# Editing a nanobody against ribosomal protein uL23

The target was large ribosomal subunit protein uL23 from Polaromonas sp.: MSAVNSKTKFDEGRLMQVLVAPIVSEKATMIADKTNAVTFKVLQDATKFEIKAAVQLMFKVDVQSVAVLNIKGKTKRFGKSVGRRDNIRKAYVTLKPGQELNLGGESA

The starting binder was a 115-residue nanobody: QVQLQESGGGLVQPGGSLRLSCAASGSTYSPPMMGWYRQPPGKQREWVATITYNLNPHYADSVKGRFAISRDNAKNTVYLQMNDLKPEDTAVYYCNARDSEGESWGQGTQVTVSS

All structures and outcomes here were computed, and none has been tested in an experiment. Residues are numbered sequentially along each chain, without an antibody numbering scheme.

The site brought together three stretches of the target: Glu12 to Val24, running from helix into strand; a greasy helix end at Leu57, Met58 and Phe59; and a loop from Leu101 to Ser107. The nanobody met it with its framework and its three binding loops, CDR1 to CDR3. Each design was made from the best so far, called the template, and compared with it.

## The binding loops around target Met58 and Phe59

As a variant of the starting template, Tyr29Trp + Gly102Tyr was a weaker predicted binder. Tyr29 in CDR1 had rested on target Gly105, while Gly102 in CDR3 grazed target Ala21. With both enlarged, the binder could not be placed reliably, leaving no contacts to show which edit mattered.

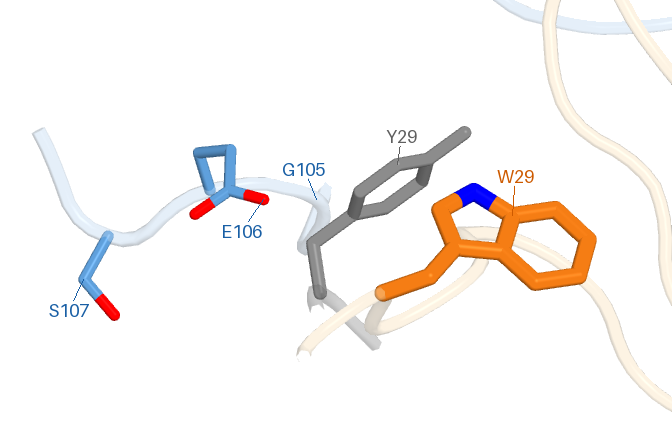
Tyr29Trp, with the old side chain in gray, the new one in orange and target Gly105, Glu106 and Ser107 in blue. These views use one predicted model apiece and draw its polar contacts as dashes; only those that persist from model to model count as bonds in the text.

Thr52Tyr was predicted to leave the nanobody less able to bind. The small CDR2 threonine had sat against target Met58 and Phe59, and with tyrosine no convincing complex formed. The ring probably needed more room than this spot offered.

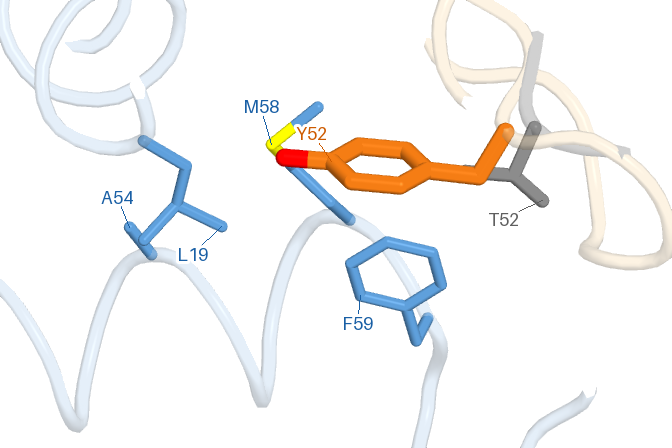
Thr52Tyr laid onto the template's pose, near target Leu19, Ala54, Met58 and Phe59.

Judged against the template, Thr52Val + Pro57Arg made essentially no difference to modelled binding and was not kept. Valine, similar in shape to threonine, still met target Met58 and Phe59, and position 57 had no steady partner before or after. Binder Asn56 gained a hydrogen bond to the target's Met58 backbone, perhaps offset by CDR1 losing contact with target Leu103 and Gly105.

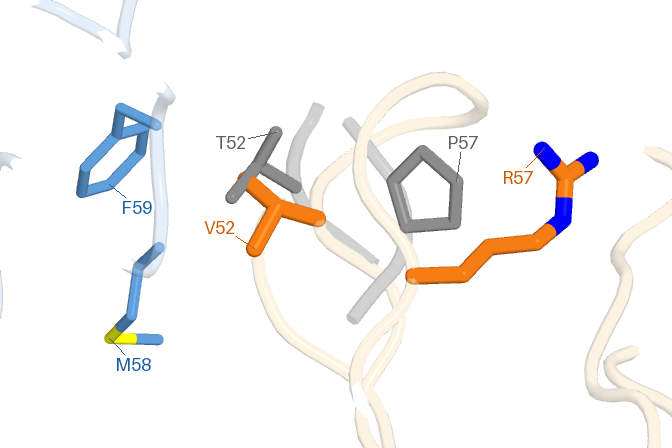
Thr52Val + Pro57Arg, with target Met58 and Phe59.

The next design carried Thr28Leu + Tyr53Phe. Predicted binding was about the same, so the template stood. Position 28 in CDR1 made no lasting contact either way, and the CDR2 ring at 53, stripped of its hydroxyl, traded target Gly104 for Asn102.

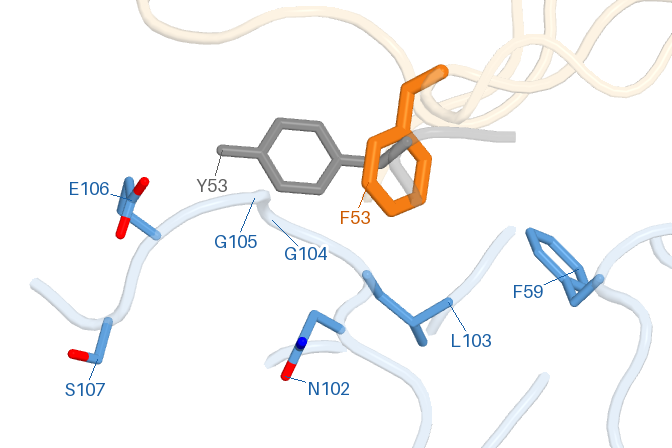
Tyr53Phe beside target Phe59 and the loop from Asn102 to Ser107.

Asn54Gln + His58Phe, both in CDR2, gave a stronger predicted binder and became the template. Asn54 had only brushed target Phe59 and Asn102, whereas the longer glutamine hydrogen-bonded to the Asn102 backbone. His58 had leaned on target Leu57, and phenylalanine reached Met16 and Met58 as well. A nonpolar ring plausibly suited those greasy side chains, though either edit could account for the gain.

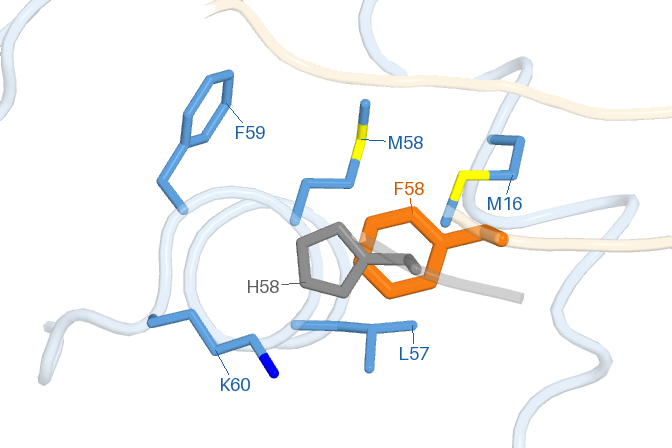
His58Phe among target Met16, Leu57 and Met58.

## CDR3, CDR1 and the target strand

The Arg98Leu + Glu103Ile design was expected to be far less able to bind. In CDR3, Arg98 had hydrogen-bonded to the backbone of target Met16 and Leu19 and lain against Val20, which Glu103 only skimmed. No dependable binding arrangement remained. Leucine's side chain cannot donate hydrogen bonds, making the lost arginine the likelier cause.

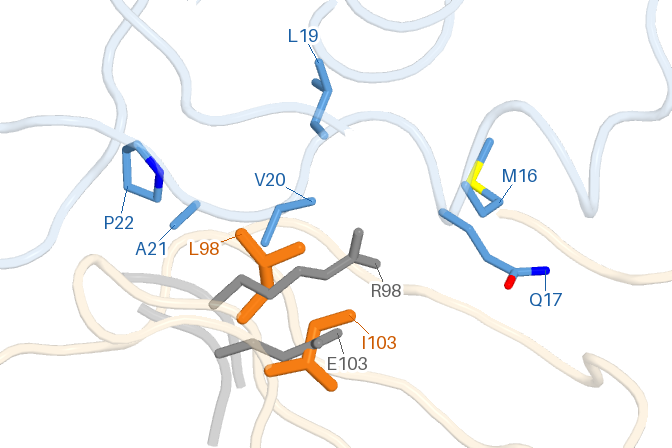
Arg98Leu + Glu103Ile, with target Met16, Leu19 and Val20.

Against the template, Leu55Arg + Asp99Ser improved computed binding, and both edits were carried forward. Position 55 in CDR2 had no steady partner in either form. Ser99 stayed at the fringe of target Ala21 and Pro22 and now also grazed Glu106. Removing a negative charge near that glutamate may have helped, but the contacts explained little.

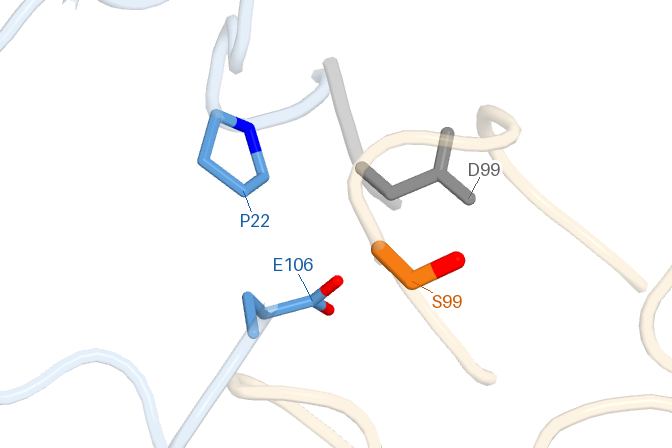
Asp99Ser near target Pro22 and Glu106.

Then came Met33Tyr + Tyr53Thr, and predicted binding declined. Met33 in CDR1 had nestled against target Leu19, Met58 and Phe59. Tyrosine kept the latter two, added Pro22 and hydrogen-bonded to the Leu19 backbone. However, Thr53 lost touch with target Gly104, and binder Gln54 lost its bond to target Asn102. Those CDR2 losses may have outweighed the additions.

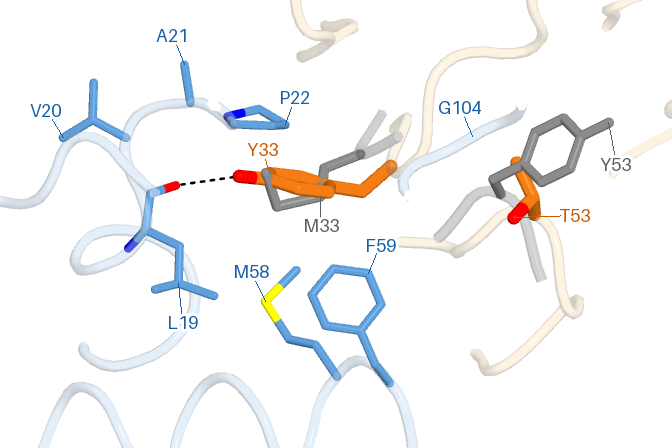
Met33Tyr + Tyr53Thr, with target Leu19, Pro22, Met58, Phe59 and Gly104.

## Around target Met16 and Val24

As a variant of the template, Thr50Asp + Phe58Leu was a far weaker predicted binder. Both original CDR2 residues had touched target Met16, with Phe58 also covering Leu57 and Met58. The design found no trustworthy placement. Burying a charge against methionine is probably costly, and the ring was lost at the same time.

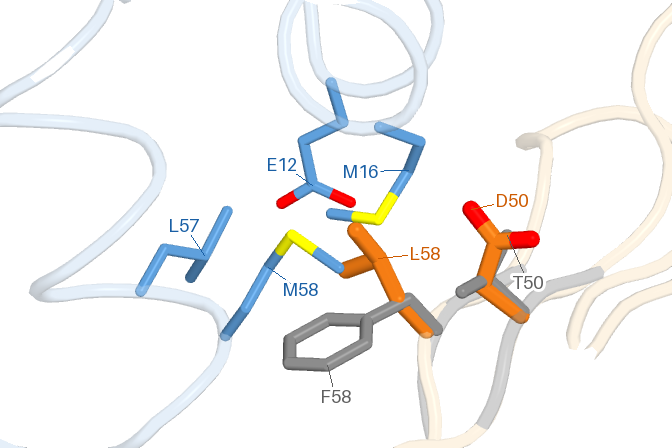
Thr50Asp + Phe58Leu laid onto the template's pose, with target Glu12, Met16, Leu57 and Met58.

Phe58Leu + Ser100Met was predicted to leave the nanobody much less able to bind. Leucine still reached target Met16, Leu57 and Met58, though perhaps less snugly than a broad ring. In CDR3, Met100 stayed on target Val24 but gave up serine's hydrogen bond to Glu106. Keeping most of the same neighbours did not guarantee the same outcome.

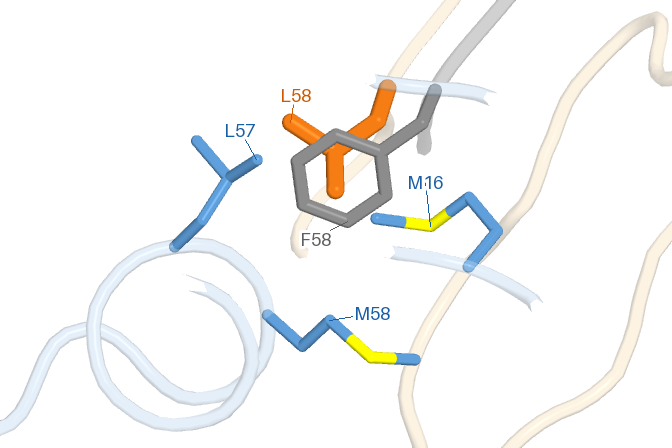
Phe58Leu against target Met16, Leu57 and Met58.

Judged against the template, Arg98Met + Ser100Ala sharply diminished modelled binding, and the binder's position became uncertain. Methionine has much of arginine's length but cannot replace its bonds to the target's Met16 and Leu19 backbone. Alanine likewise lacks the hydroxyl that had engaged target Glu106.

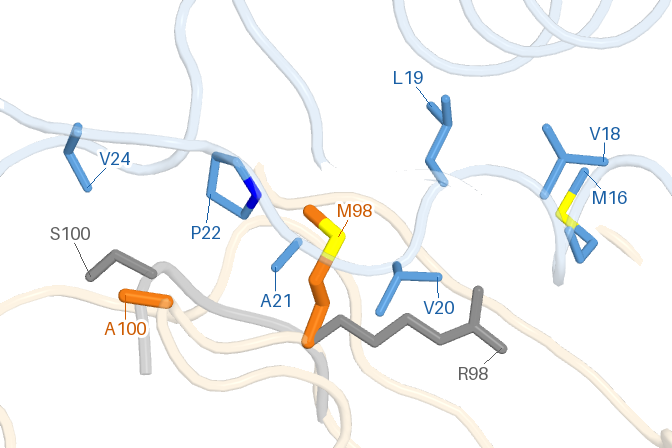
Arg98Met + Ser100Ala, with target Met16, Leu19, Val20 and Val24.

Another design combined Phe58Ile + Ser100Asp. The predicted outcome was a large decline. Ile58 held target Leu57 and Met58 but let go of Met16. Asp100 touched target Ile23 and bonded to the Val24 backbone in place of Glu106, which it might repel. Elsewhere, binder Asp61 came close to target Glu12, another pairing of negative charges.

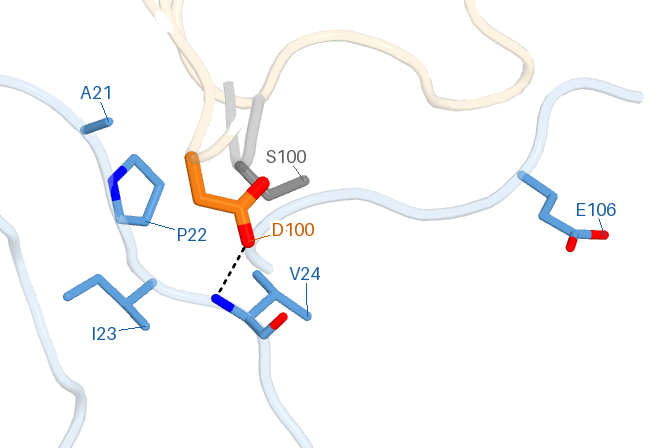
Ser100Asp near target Ile23, Val24 and Glu106.

## Between the target's strand and helix end

Met33Phe + Arg98Leu gave a much weaker predicted binder, with no well-defined complex. Met33 had contacted target Leu19, Met58 and Phe59, and Arg98 had supplied its backbone bonds. Arg98Leu had already accompanied a large drop, so this design said little about phenylalanine at 33.

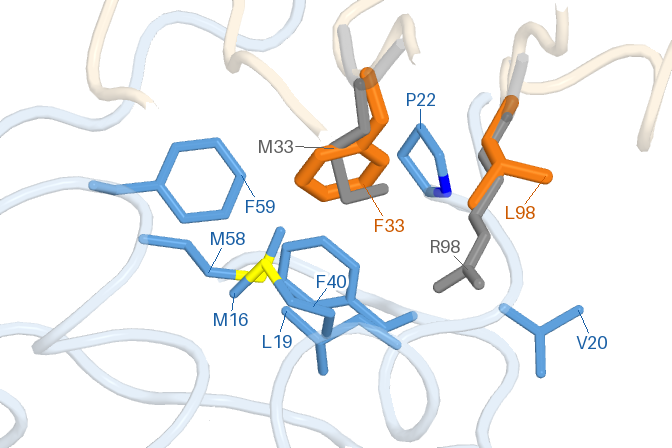
Met33Phe + Arg98Leu, with target Met16, Leu19, Val20, Met58 and Phe59.

Asn56Val + Gly102Tyr was expected to leave the nanobody far less able to bind, and no reliable docking emerged. Asn56 in CDR2 had bonded to the target's Met58 backbone and rested on Lys60, and valine's side chain cannot make that bond. Tyrosine at 102 may also have crowded the area near target Ala21.

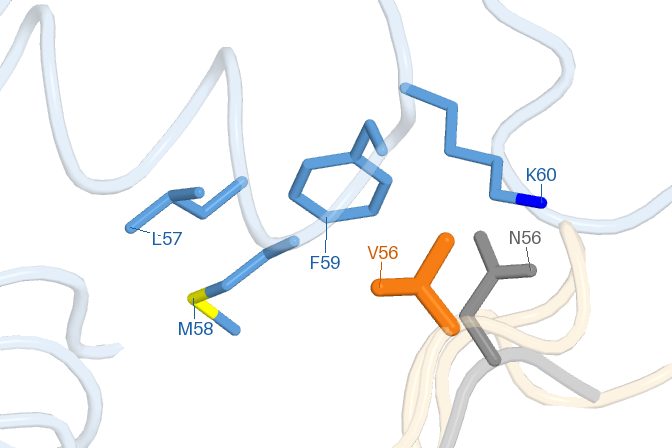
Asn56Val beside target Leu57, Met58, Phe59 and Lys60.

Compared with the template, Pro32Val improved predicted binding and was adopted. This CDR1 position kept target Pro22 and Leu103 and exchanged Glu106 for Phe59, while binder Arg98 gained a bond to the target's Gln17 backbone. As the only edit, valine earned the credit, probably because its branched hydrocarbon fitted these nonpolar neighbours.

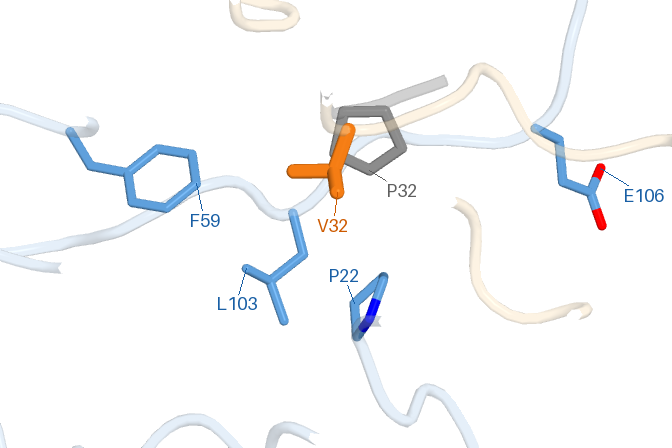
Pro32Val among target Pro22, Phe59, Leu103 and Glu106.

The template then received Thr52Val + Gly102Asn, and computed binding fell. Val52 preserved the contacts with target Met58 and Phe59, and the new asparagine only brushed target Val20 and Ala21. Binder Tyr53 replaced Gln54 in bonding to target Asn102, and binder Met33 lost target Leu19. Since valine had appeared in a neutral design, suspicion fell on the loss of the small, flexible glycine.

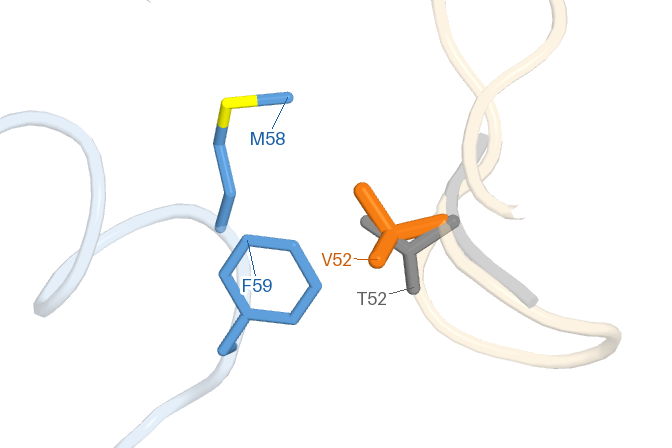
Thr52Val against target Met58 and Phe59.

As a variant of the template, Arg98Val + Ser99Tyr was a far weaker predicted binder that could not be positioned with confidence. Valine could not reproduce arginine's bonds to the backbone of target Met16, Gln17 and Leu19. Tyrosine also added bulk where serine had just grazed target Ala21 and Pro22.

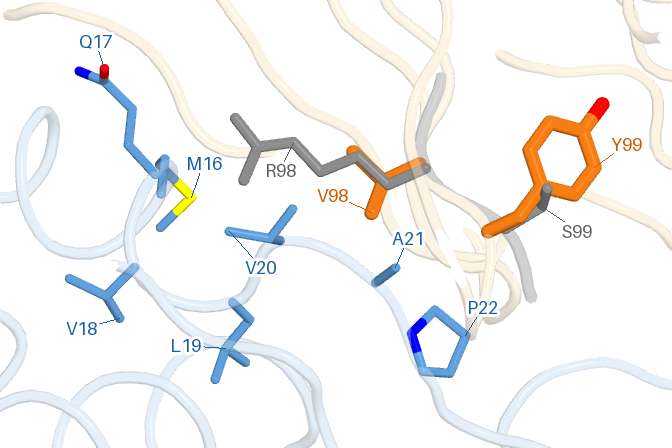
Arg98Val + Ser99Tyr laid onto the template's pose, along target Met16 to Pro22.

Ser30Pro + Met33Ile was predicted to leave the nanobody better able to bind, and both edits were kept. Position 30 stayed peripheral, near target Ser107. Ile33 pressed on target Met58 and Phe59, where methionine had met Leu19 and Met58. Binder Tyr53 lost target Gly104 and binder Arg98 lost target Gln17, so contacts alone did not explain the gain. Proline and isoleucine may have stiffened CDR1 in a useful shape.

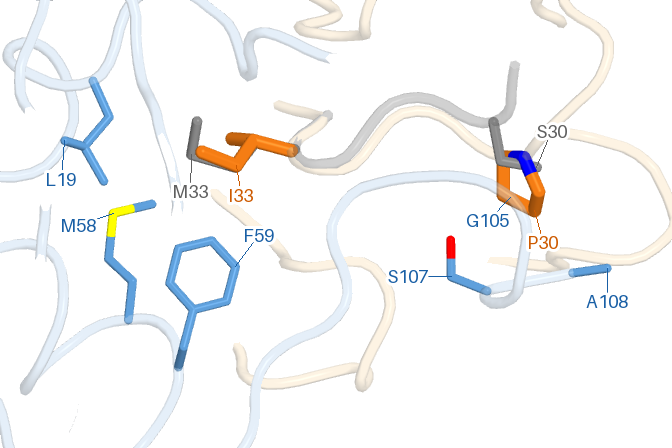
Ser30Pro + Met33Ile, with target Leu19, Met58, Phe59 and Ser107.

## The whole interface

The best design carried Ser30Pro + Pro32Val + Met33Ile + Asn54Gln + Leu55Arg + His58Phe + Asp99Ser. Its interface was modelled with confidence, and its predicted binding was far better than the starting nanobody's.

Its sequence was: QVQLQESGGGLVQPGGSLRLSCAASGSTYPPVIMGWYRQPPGKQREWVATITYQRNPFYADSVKGRFAISRDNAKNTVYLQMNDLKPEDTAVYYCNARSSEGESWGQGTQVTVSS

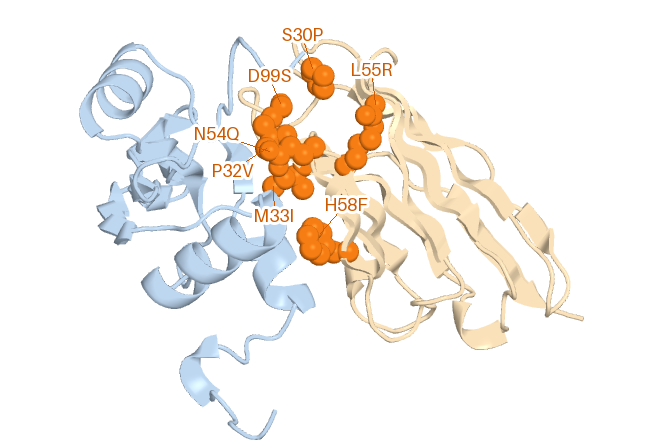
The final complex, with the target in pale blue, the binder in pale orange and side chains that differ from the start as orange spheres.

The predictions favored a fitted nonpolar cover for the target's greasy surface. Compact, branched side chains at binder positions 32, 33 and 52 gathered around target Phe59. An aromatic ring at binder position 58 spanned target Met16, Leu57 and Met58, with binder Trp47 and Thr50 also on Met16.

They also favored hydrogen bonds to the target's backbone: binder Arg98 to Met16 and Leu19, Asn56 to Met58, and Tyr53 or Gln54 to Asn102. Small residues at binder positions 99, 100 and 102 suited the target strand.

The predictions argued against tyrosine at binder position 52 and, less directly, against a charge at 50, an aliphatic residue at 58, or replacing Asn56, Ser100 or Gly102. Every design without Arg98 fared far worse. Apart from the one at position 52, these warnings rested on paired edits, so they remained inferences about the individual residues.